The target is the bacterial damage-inducible protein DinB, or possibly one domain of it. Its site combines largely hydrophobic strands, histidine-rich helices and loops carrying aromatic and charged residues.

Target sequence: MTIAETLLPELDQEMATTRRLLERVPSEKGQWKPHPKSFALGHLAQHVSRLPGWITIAMRETELNLADGVDYTFETIETLLAEFDGNVREARDAITAARDEDFAAPWSLTYGDQVLFTAPRSVIVRQGISHLIHHRGQLTVYLRLIGVPIPSIYGPTADEEWQPRGA

Starting minibinder, 70 residues: SELARRLRAAGVDLVDNGVTKESFNRVIDLTVALRKENPSEETDQTVMGVFRYLWLNAPADSPEARLLFH

A model of the two together, with the target as the first chain:
């Protein structure tokens, strides 16, 4: 079983689950924060929508240069869902095309011409998935705090029984 | 970790003060110094841990946060 074959079922399940949560984000509450030091809800949702793109960068590029970062903006959830869907499609395609030796290749975090660290691509892909799940967990708490029902994630929530397939 | 120790010794507090251009540059400089002094897989793991901490925990709602997030 290839590395891609082990990753793709996980990717598909986690991205479908994440999409159902993103669908619940109310666009009009984008500026709301649970604390002055926290992400605004809209920025957290946007971060979640961008994170699948890190998998593509890990597989298709040799580096991510931190000097090339972009600001967060306040977008409708429809816009963020479209961005999420595109990013997931690209990430899925990148993993599908990869061979095991591609996952062993070195990848670097850089800033300008400075290398900050180098690690195998497989490590970066795993961290991208974990990073998404971490912030998805934060997003469930945000939605609970503003009274929005939370879909099932791995099992029932107070608002929803087991997740129906294709719901 | 050694990078975390050097950050504390330099007075860098990314948790309470957020990420500024100055504090980010200090993180970059200390990272480069550590990699130059001790180039190794262990050093790269240490640095990766610091950036993973920043990605997961630093306040993200400032203009400087784009230095950490894409």
């Amino acid at each position: 079983m290839t590395i891609a074959e082990t990753l793709l079922p996980e990717l598909d399940q986690e991205m479908a689950t994440t999409r159902r949560l993103l669908e619940r984000v109310p666009s009009e509450k984008g500026q709301w924060k649970p604390h002055p030091k926290s992400f605004a809800l809209g920025h957290l949702a946007q971060h979640v929508s961008r994170l699948p793109g890190w998998i593509t960068i890990a597989m298709r590029e040799t580096e991510l240069n931190l000097a090339d970062g972009v600001d967060y903006t306040f977008e409708t959830i429809e816009t963020l869902l479209a961005e999420f869907d595109g990013n997931v499609r690209e990430a899925r395609d990148a993993i599908t095309a990869a061979r095991d030796e591609d996952f062993a290749a070195p990848w670097s975090l850089t800033y300008g011409d400075q290398v900050l660290f180098t690690a195998p691509r497989s490590v970066i892909v795993r961290q991208g998935i974990s990073h998404l799940i971490h912030h998805r967990g934060q997003l469930t708490v945000y939605l609970r705090l503003i009274g929005v029902p939370i879909p099932s994630i791995y099992g029932p929530t107070a608002d929803e029984e087991w997740q129906p397939r294709g719901a | 970790s050694e990078l975390a120790r050097r950050l504390r010794a330099a007075g860098v507090d990314l948790v309470d003060n957020g990420v500024t251009k100055e504090s980010f540059n200090r993180v970059i400089d200390l990272t480069v110094a550590l990699r130059k002094e001790n180039p190794s897989e262990e050093t790269d793991q240490t640095v990766m841990g610091v950036f993973r901490y920043l990605w997961l925990n630093a306040p993200a709602d400032s203009p400087e946060a784009r230095l950490l997030f894409h």

All structures and binding effects here come from computed models of the complex, not from measurements. Mutations are always in the binder, and each design is compared with the parent sequence, the best so far.

## Design 1

Problem: What does V32N+F51N do in helices 2 and 3?

Solution: It ranks far worse and is discarded. In the parent sequence, V32 touches target Q114, and F51 rests against target L66, L109 and L116. The variant cannot be placed reliably; losing hydrophobic packing to polar asparagines is a plausible cause.

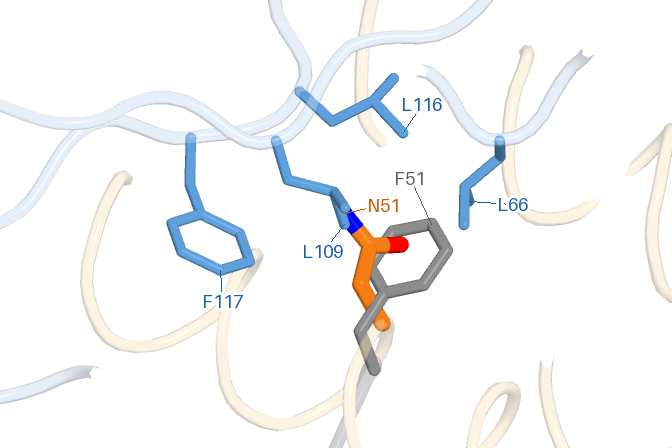
F51N overlaid on the parent pose, with the old side chain gray, the new one orange and target L66, L109, L116 and F117 blue. The close-ups each come from a single predicted structure, whose polar contacts are dashed; only those that persist from model to model count as bonds in the text.

## Design 2

Problem: How does R8Y+F69H fare?

Solution: The modelled interaction gets much stronger, making this the parent sequence. Position 8, in helix 1, has no lasting target contact either way. Loop residue 69 keeps target Y72 and trades target H47 for F39, while binder D44 gains a hydrogen bond to the target T118 backbone. Neither mutation can be credited alone.

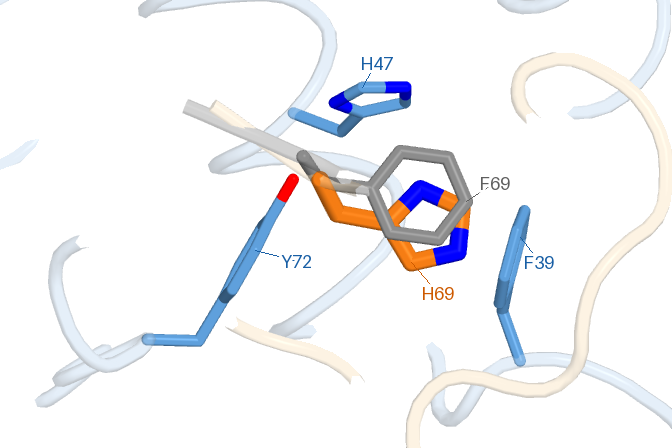
F69H with target F39, H47 and Y72.

## Design 3

Problem: What happens with two lysines, R35K+R66K?

Solution: The ranking hardly moves, so the parent sequence stays. In helix 2, K35 still touches target L116 but loses arginine's hydrogen bonds to the V115 and L116 backbone. In helix 4, K66 preserves the positive charge and the salt bridge to target D71.

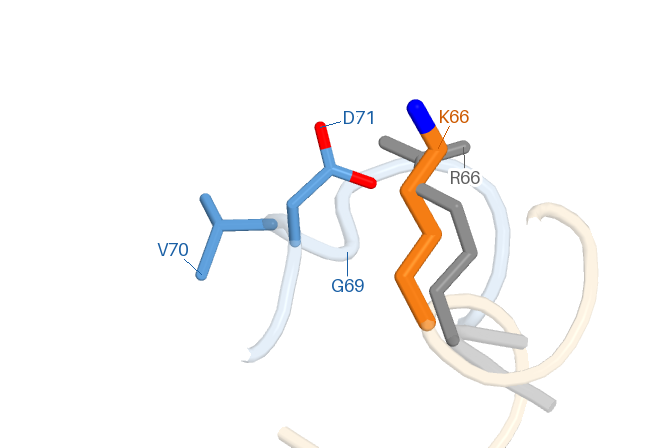
R66K with target G69, V70 and D71.

## Design 4

Problem: What is the effect of F24Y+A58N?

Solution: The pair is computed to be unfavorable and is dropped. In helix 2, Y24 retains target Y111 but loses L66, perhaps because a hydroxyl suits that hydrophobic spot poorly. Loop residue 58 only grazes target F39 either way. New hydrogen bonds from the binder backbone to target H134 and H135 do not compensate.

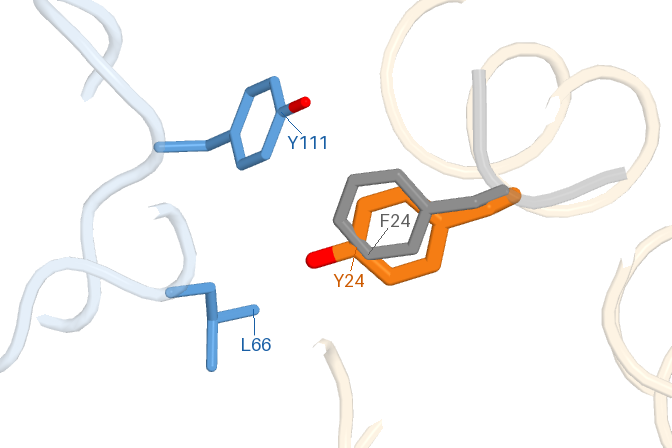
F24Y with target L66 and Y111.

## Design 5

Problem: How does R66N+H69F compare?

Solution: It ranks about the same and is not kept. N66 replaces the salt bridge to target D71 with a hydrogen bond, while F69 adds target H43 and H47 to F39 and Y72. These changes may offset each other, or both may matter little.

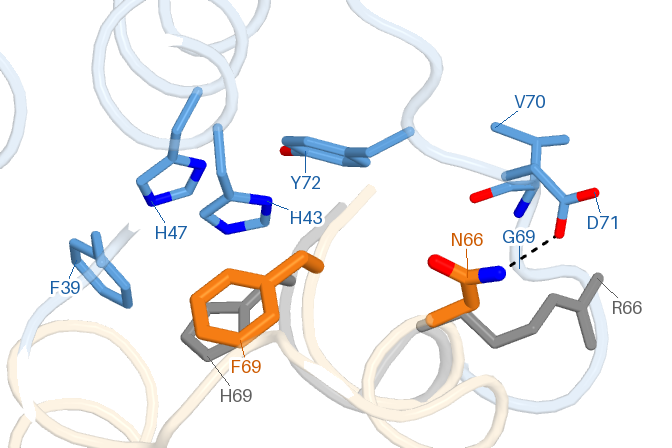
R66N+H69F with target F39, H43, H47, D71 and Y72.

## Design 6

Problem: What follows from W55H+A58M?

Solution: The modelled interaction gets weaker, and the parent sequence stands. W55, in helix 3, spans target W54, L109, F117 and H131; the smaller histidine reaches only W54 and H131. Residue 58 still just brushes target F39, so lost hydrophobic packing at 55 is the likelier cause.

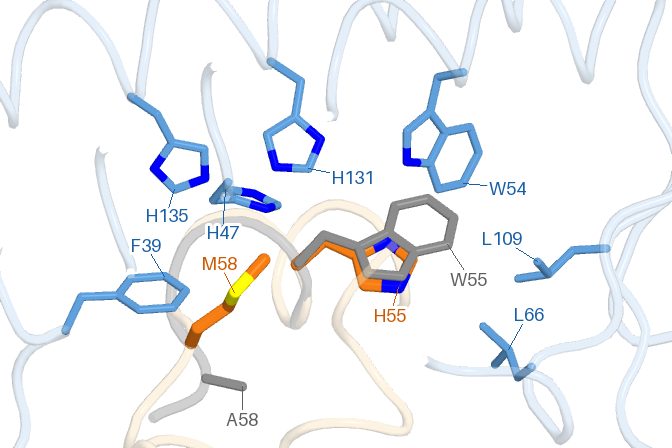
W55H+A58M with target F39, W54, L109 and H131.

## Design 7

Problem: What about W55M+A58Y at the same positions?

Solution: This design ranks worse and is set aside. M55 keeps only target W54, and Y58 makes no stable contact. Hydrophobicity alone seems not to replace tryptophan's broad ring, although position 58 also changes.

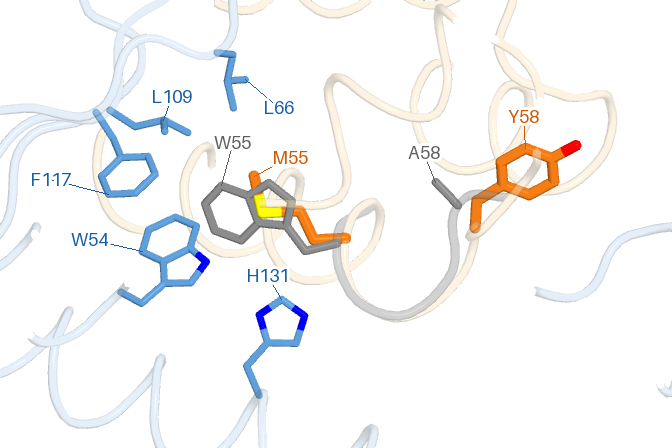
W55M+A58Y with target W54, L109, F117 and H131.

## Design 8

Problem: Where does R66S+H69F rank?

Solution: It is about level with the parent sequence, which stays. Short S66 loses the salt bridge to target D71, and F69 touches target F39 and H47 instead of F39 and Y72. Together with design 5, this suggests that neither R66 nor H69 is essential.

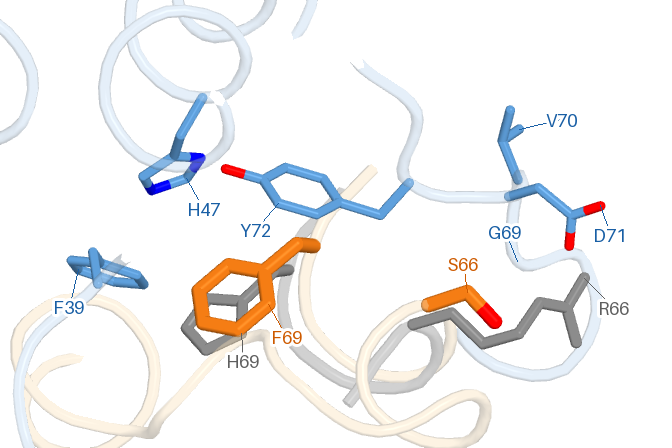
R66S+H69F with target F39, H47, D71 and Y72.

## Design 9

Problem: What does R6E+Y53R do in helices 1 and 3?

Solution: It is computed to be favorable and becomes the parent sequence. Neither position contacts the target steadily before or after, so direct contacts do not explain the gain. Elsewhere, the backbones of binder L56 and A60 gain hydrogen bonds to target H134 and K37 respectively, and binder D61 meets K37, while R66 leaves target G69. The binder may be settling differently.

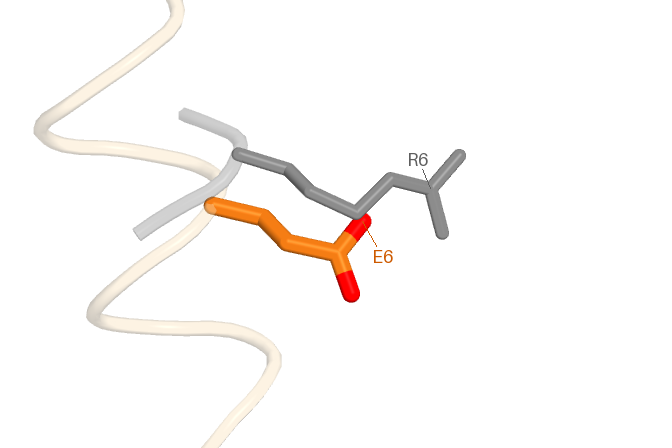
R6E, with no target residue near enough to draw.

## Design 10

Problem: How does the model respond to R35K+H70R?

Solution: Predicted binding gets weaker, so the pair is dropped. K35 loses the hydrogen bond to the target V115 backbone. Terminal H70 lies against target W54, L64, L66, G69 and V70, with a backbone hydrogen bond to W54; R70 reaches only I57 and L64. Since R35K is tolerated in design 3, losing the compact ring is the likelier cause.

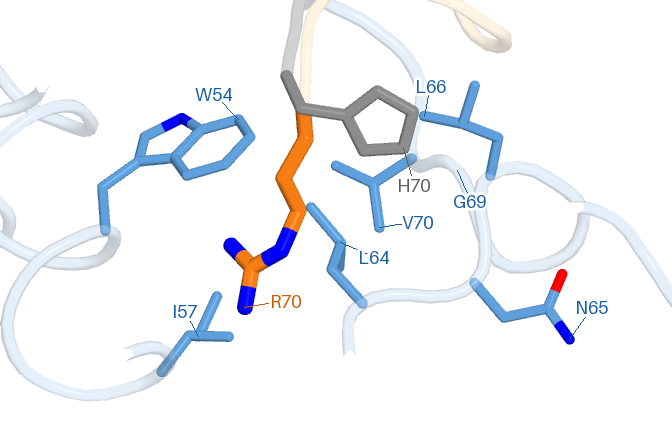
H70R with target W54, I57, L64 and L66.

## Design 11

Problem: What comes of adding charges to helix 2 with N25D+V32K?

Solution: The ranking is essentially unchanged, and neither is carried forward. Residue 25 loses only a glancing contact with target Y111. K32 meets target Q114 as valine does, suggesting that this position has room for a charged side chain.

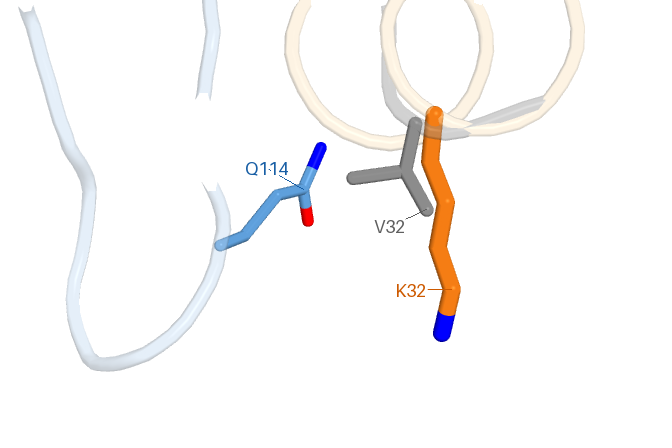
V32K with target Q114.

## Design 12

Problem: How does I28A+R35Y fare in the same helix?

Solution: It ranks far worse and is rejected. No dependable pose emerges. Alanine is probably too short to replace I28 against target Y111 and L116, and tyrosine may not fit where R35 bonds to the target V115 backbone. Either could be responsible.

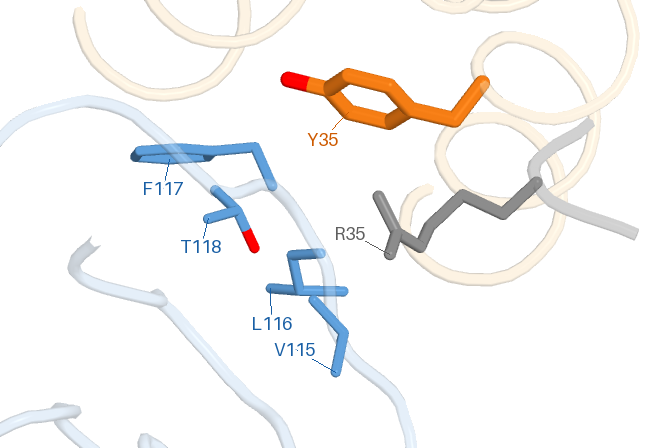
R35Y with target V115, L116, F117 and T118.

## Design 13

Problem: What do the hydrophobic mutations R35L+D44F do?

Solution: They are computed to be strongly unfavorable and are discarded. In the parent sequence, R35 and helix 3 residue D44 hydrogen-bond to the target backbone at V115 and T118. The variant's placement is uncertain, but neither new side chain can form such bonds, which may explain the loss.

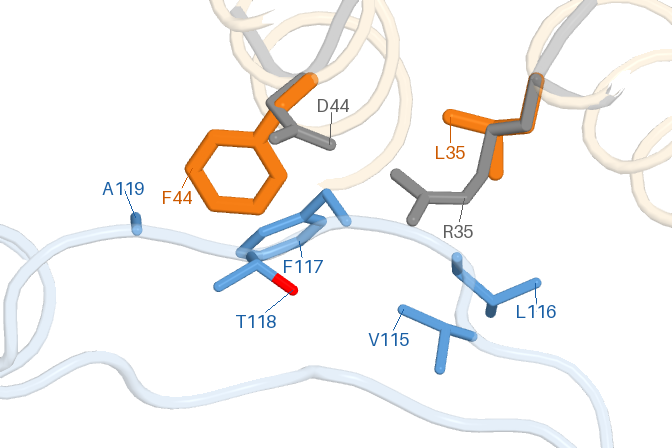
R35L+D44F overlaid on the parent pose, with target V115 through A119.

## Design 14

Problem: What is the result of D44L+P59Y?

Solution: The modelled interaction gets much weaker, and the parent sequence remains. Again the complex has no reliable arrangement. Leucine cannot reproduce D44's hydrogen bond to target T118, and replacing rigid P59, beside target K37, may reshape the binder loop.

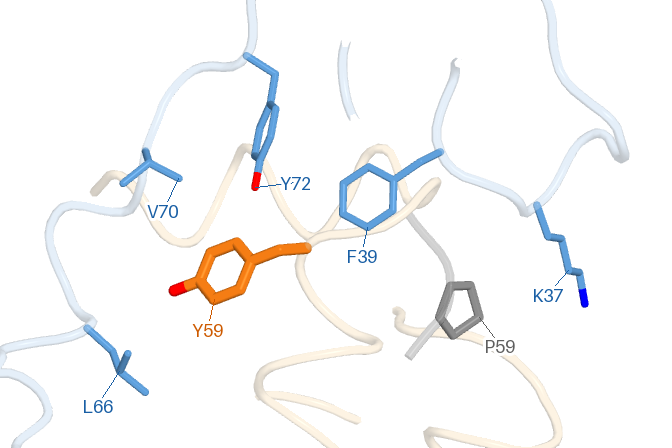
P59Y overlaid on the parent pose, with target K37, F39, L66, V70 and Y72.

## Design 15

Problem: What does F51I+R52G change in helix 3?

Solution: The design ranks far worse and is not kept. F51's packing against target L66, L109 and L116 dwindles to faint contacts with L109 and F117. G52 loses the hydrogen bond to the target Q127 backbone, and glycine may also loosen the helix.

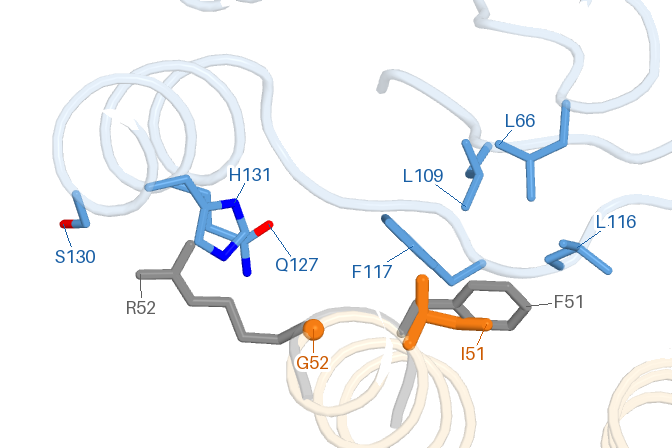
F51I+R52G with target L66, L109, L116, F117 and Q127.

## Design 16

Problem: How does R35K+M48L compare?

Solution: It is computed to be roughly neutral, leaving the parent sequence in place. K35 again keeps only target L116. In helix 3, L48 retains target F117 but gives up A119, V123 and Q127. Binder W55 picks up Q127, possibly compensating.

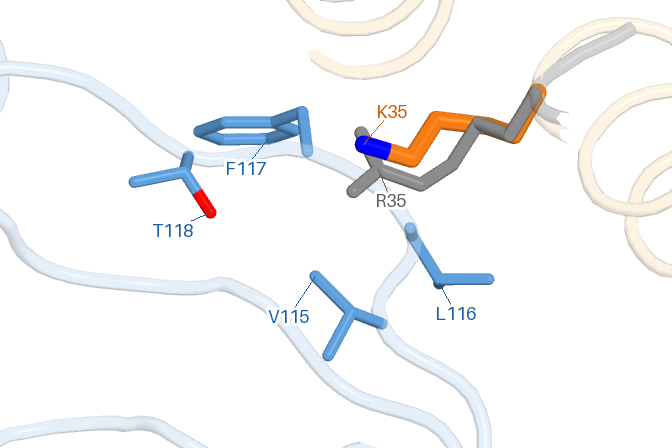
R35K with target V115, L116, F117 and T118.

## What the target wants

The best is design 9, which carries R6E+R8Y+Y53R+F69H, ranks far better than the start and has a confidently predicted interface.

Final sequence: SELARELYAAGVDLVDNGVTKESFNRVIDLTVALRKENPSEETDQTVMGVFRRLWLNAPADSPEARLLHH

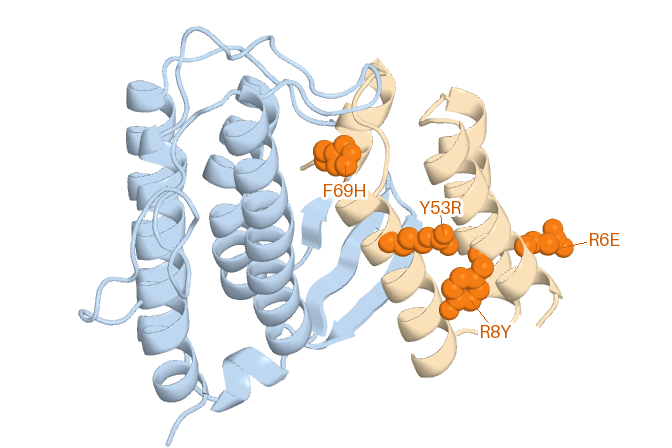
The final complex, with the target pale blue, the binder pale orange and side chains differing from the start as orange spheres.

The predictions favor large aromatics at binder F51 and W55, facing the target patch of W54, L66, L109, L116 and F117, with hydrophobic F24 and I28 alongside. Around this core, they favor side chains that hydrogen-bond to the target backbone, as D44 and R52 do, a long positive residue at 35 and histidine at 70. Binder positions 25, 32, 48, 66 and 69 appear more forgiving, and mutations outside the interface can help.

The models disfavor shrinking the core or making it polar, and placing hydrophobic or aromatic residues at binder positions 35 and 44. Because the mutations come in pairs, each single-position preference remains an inference.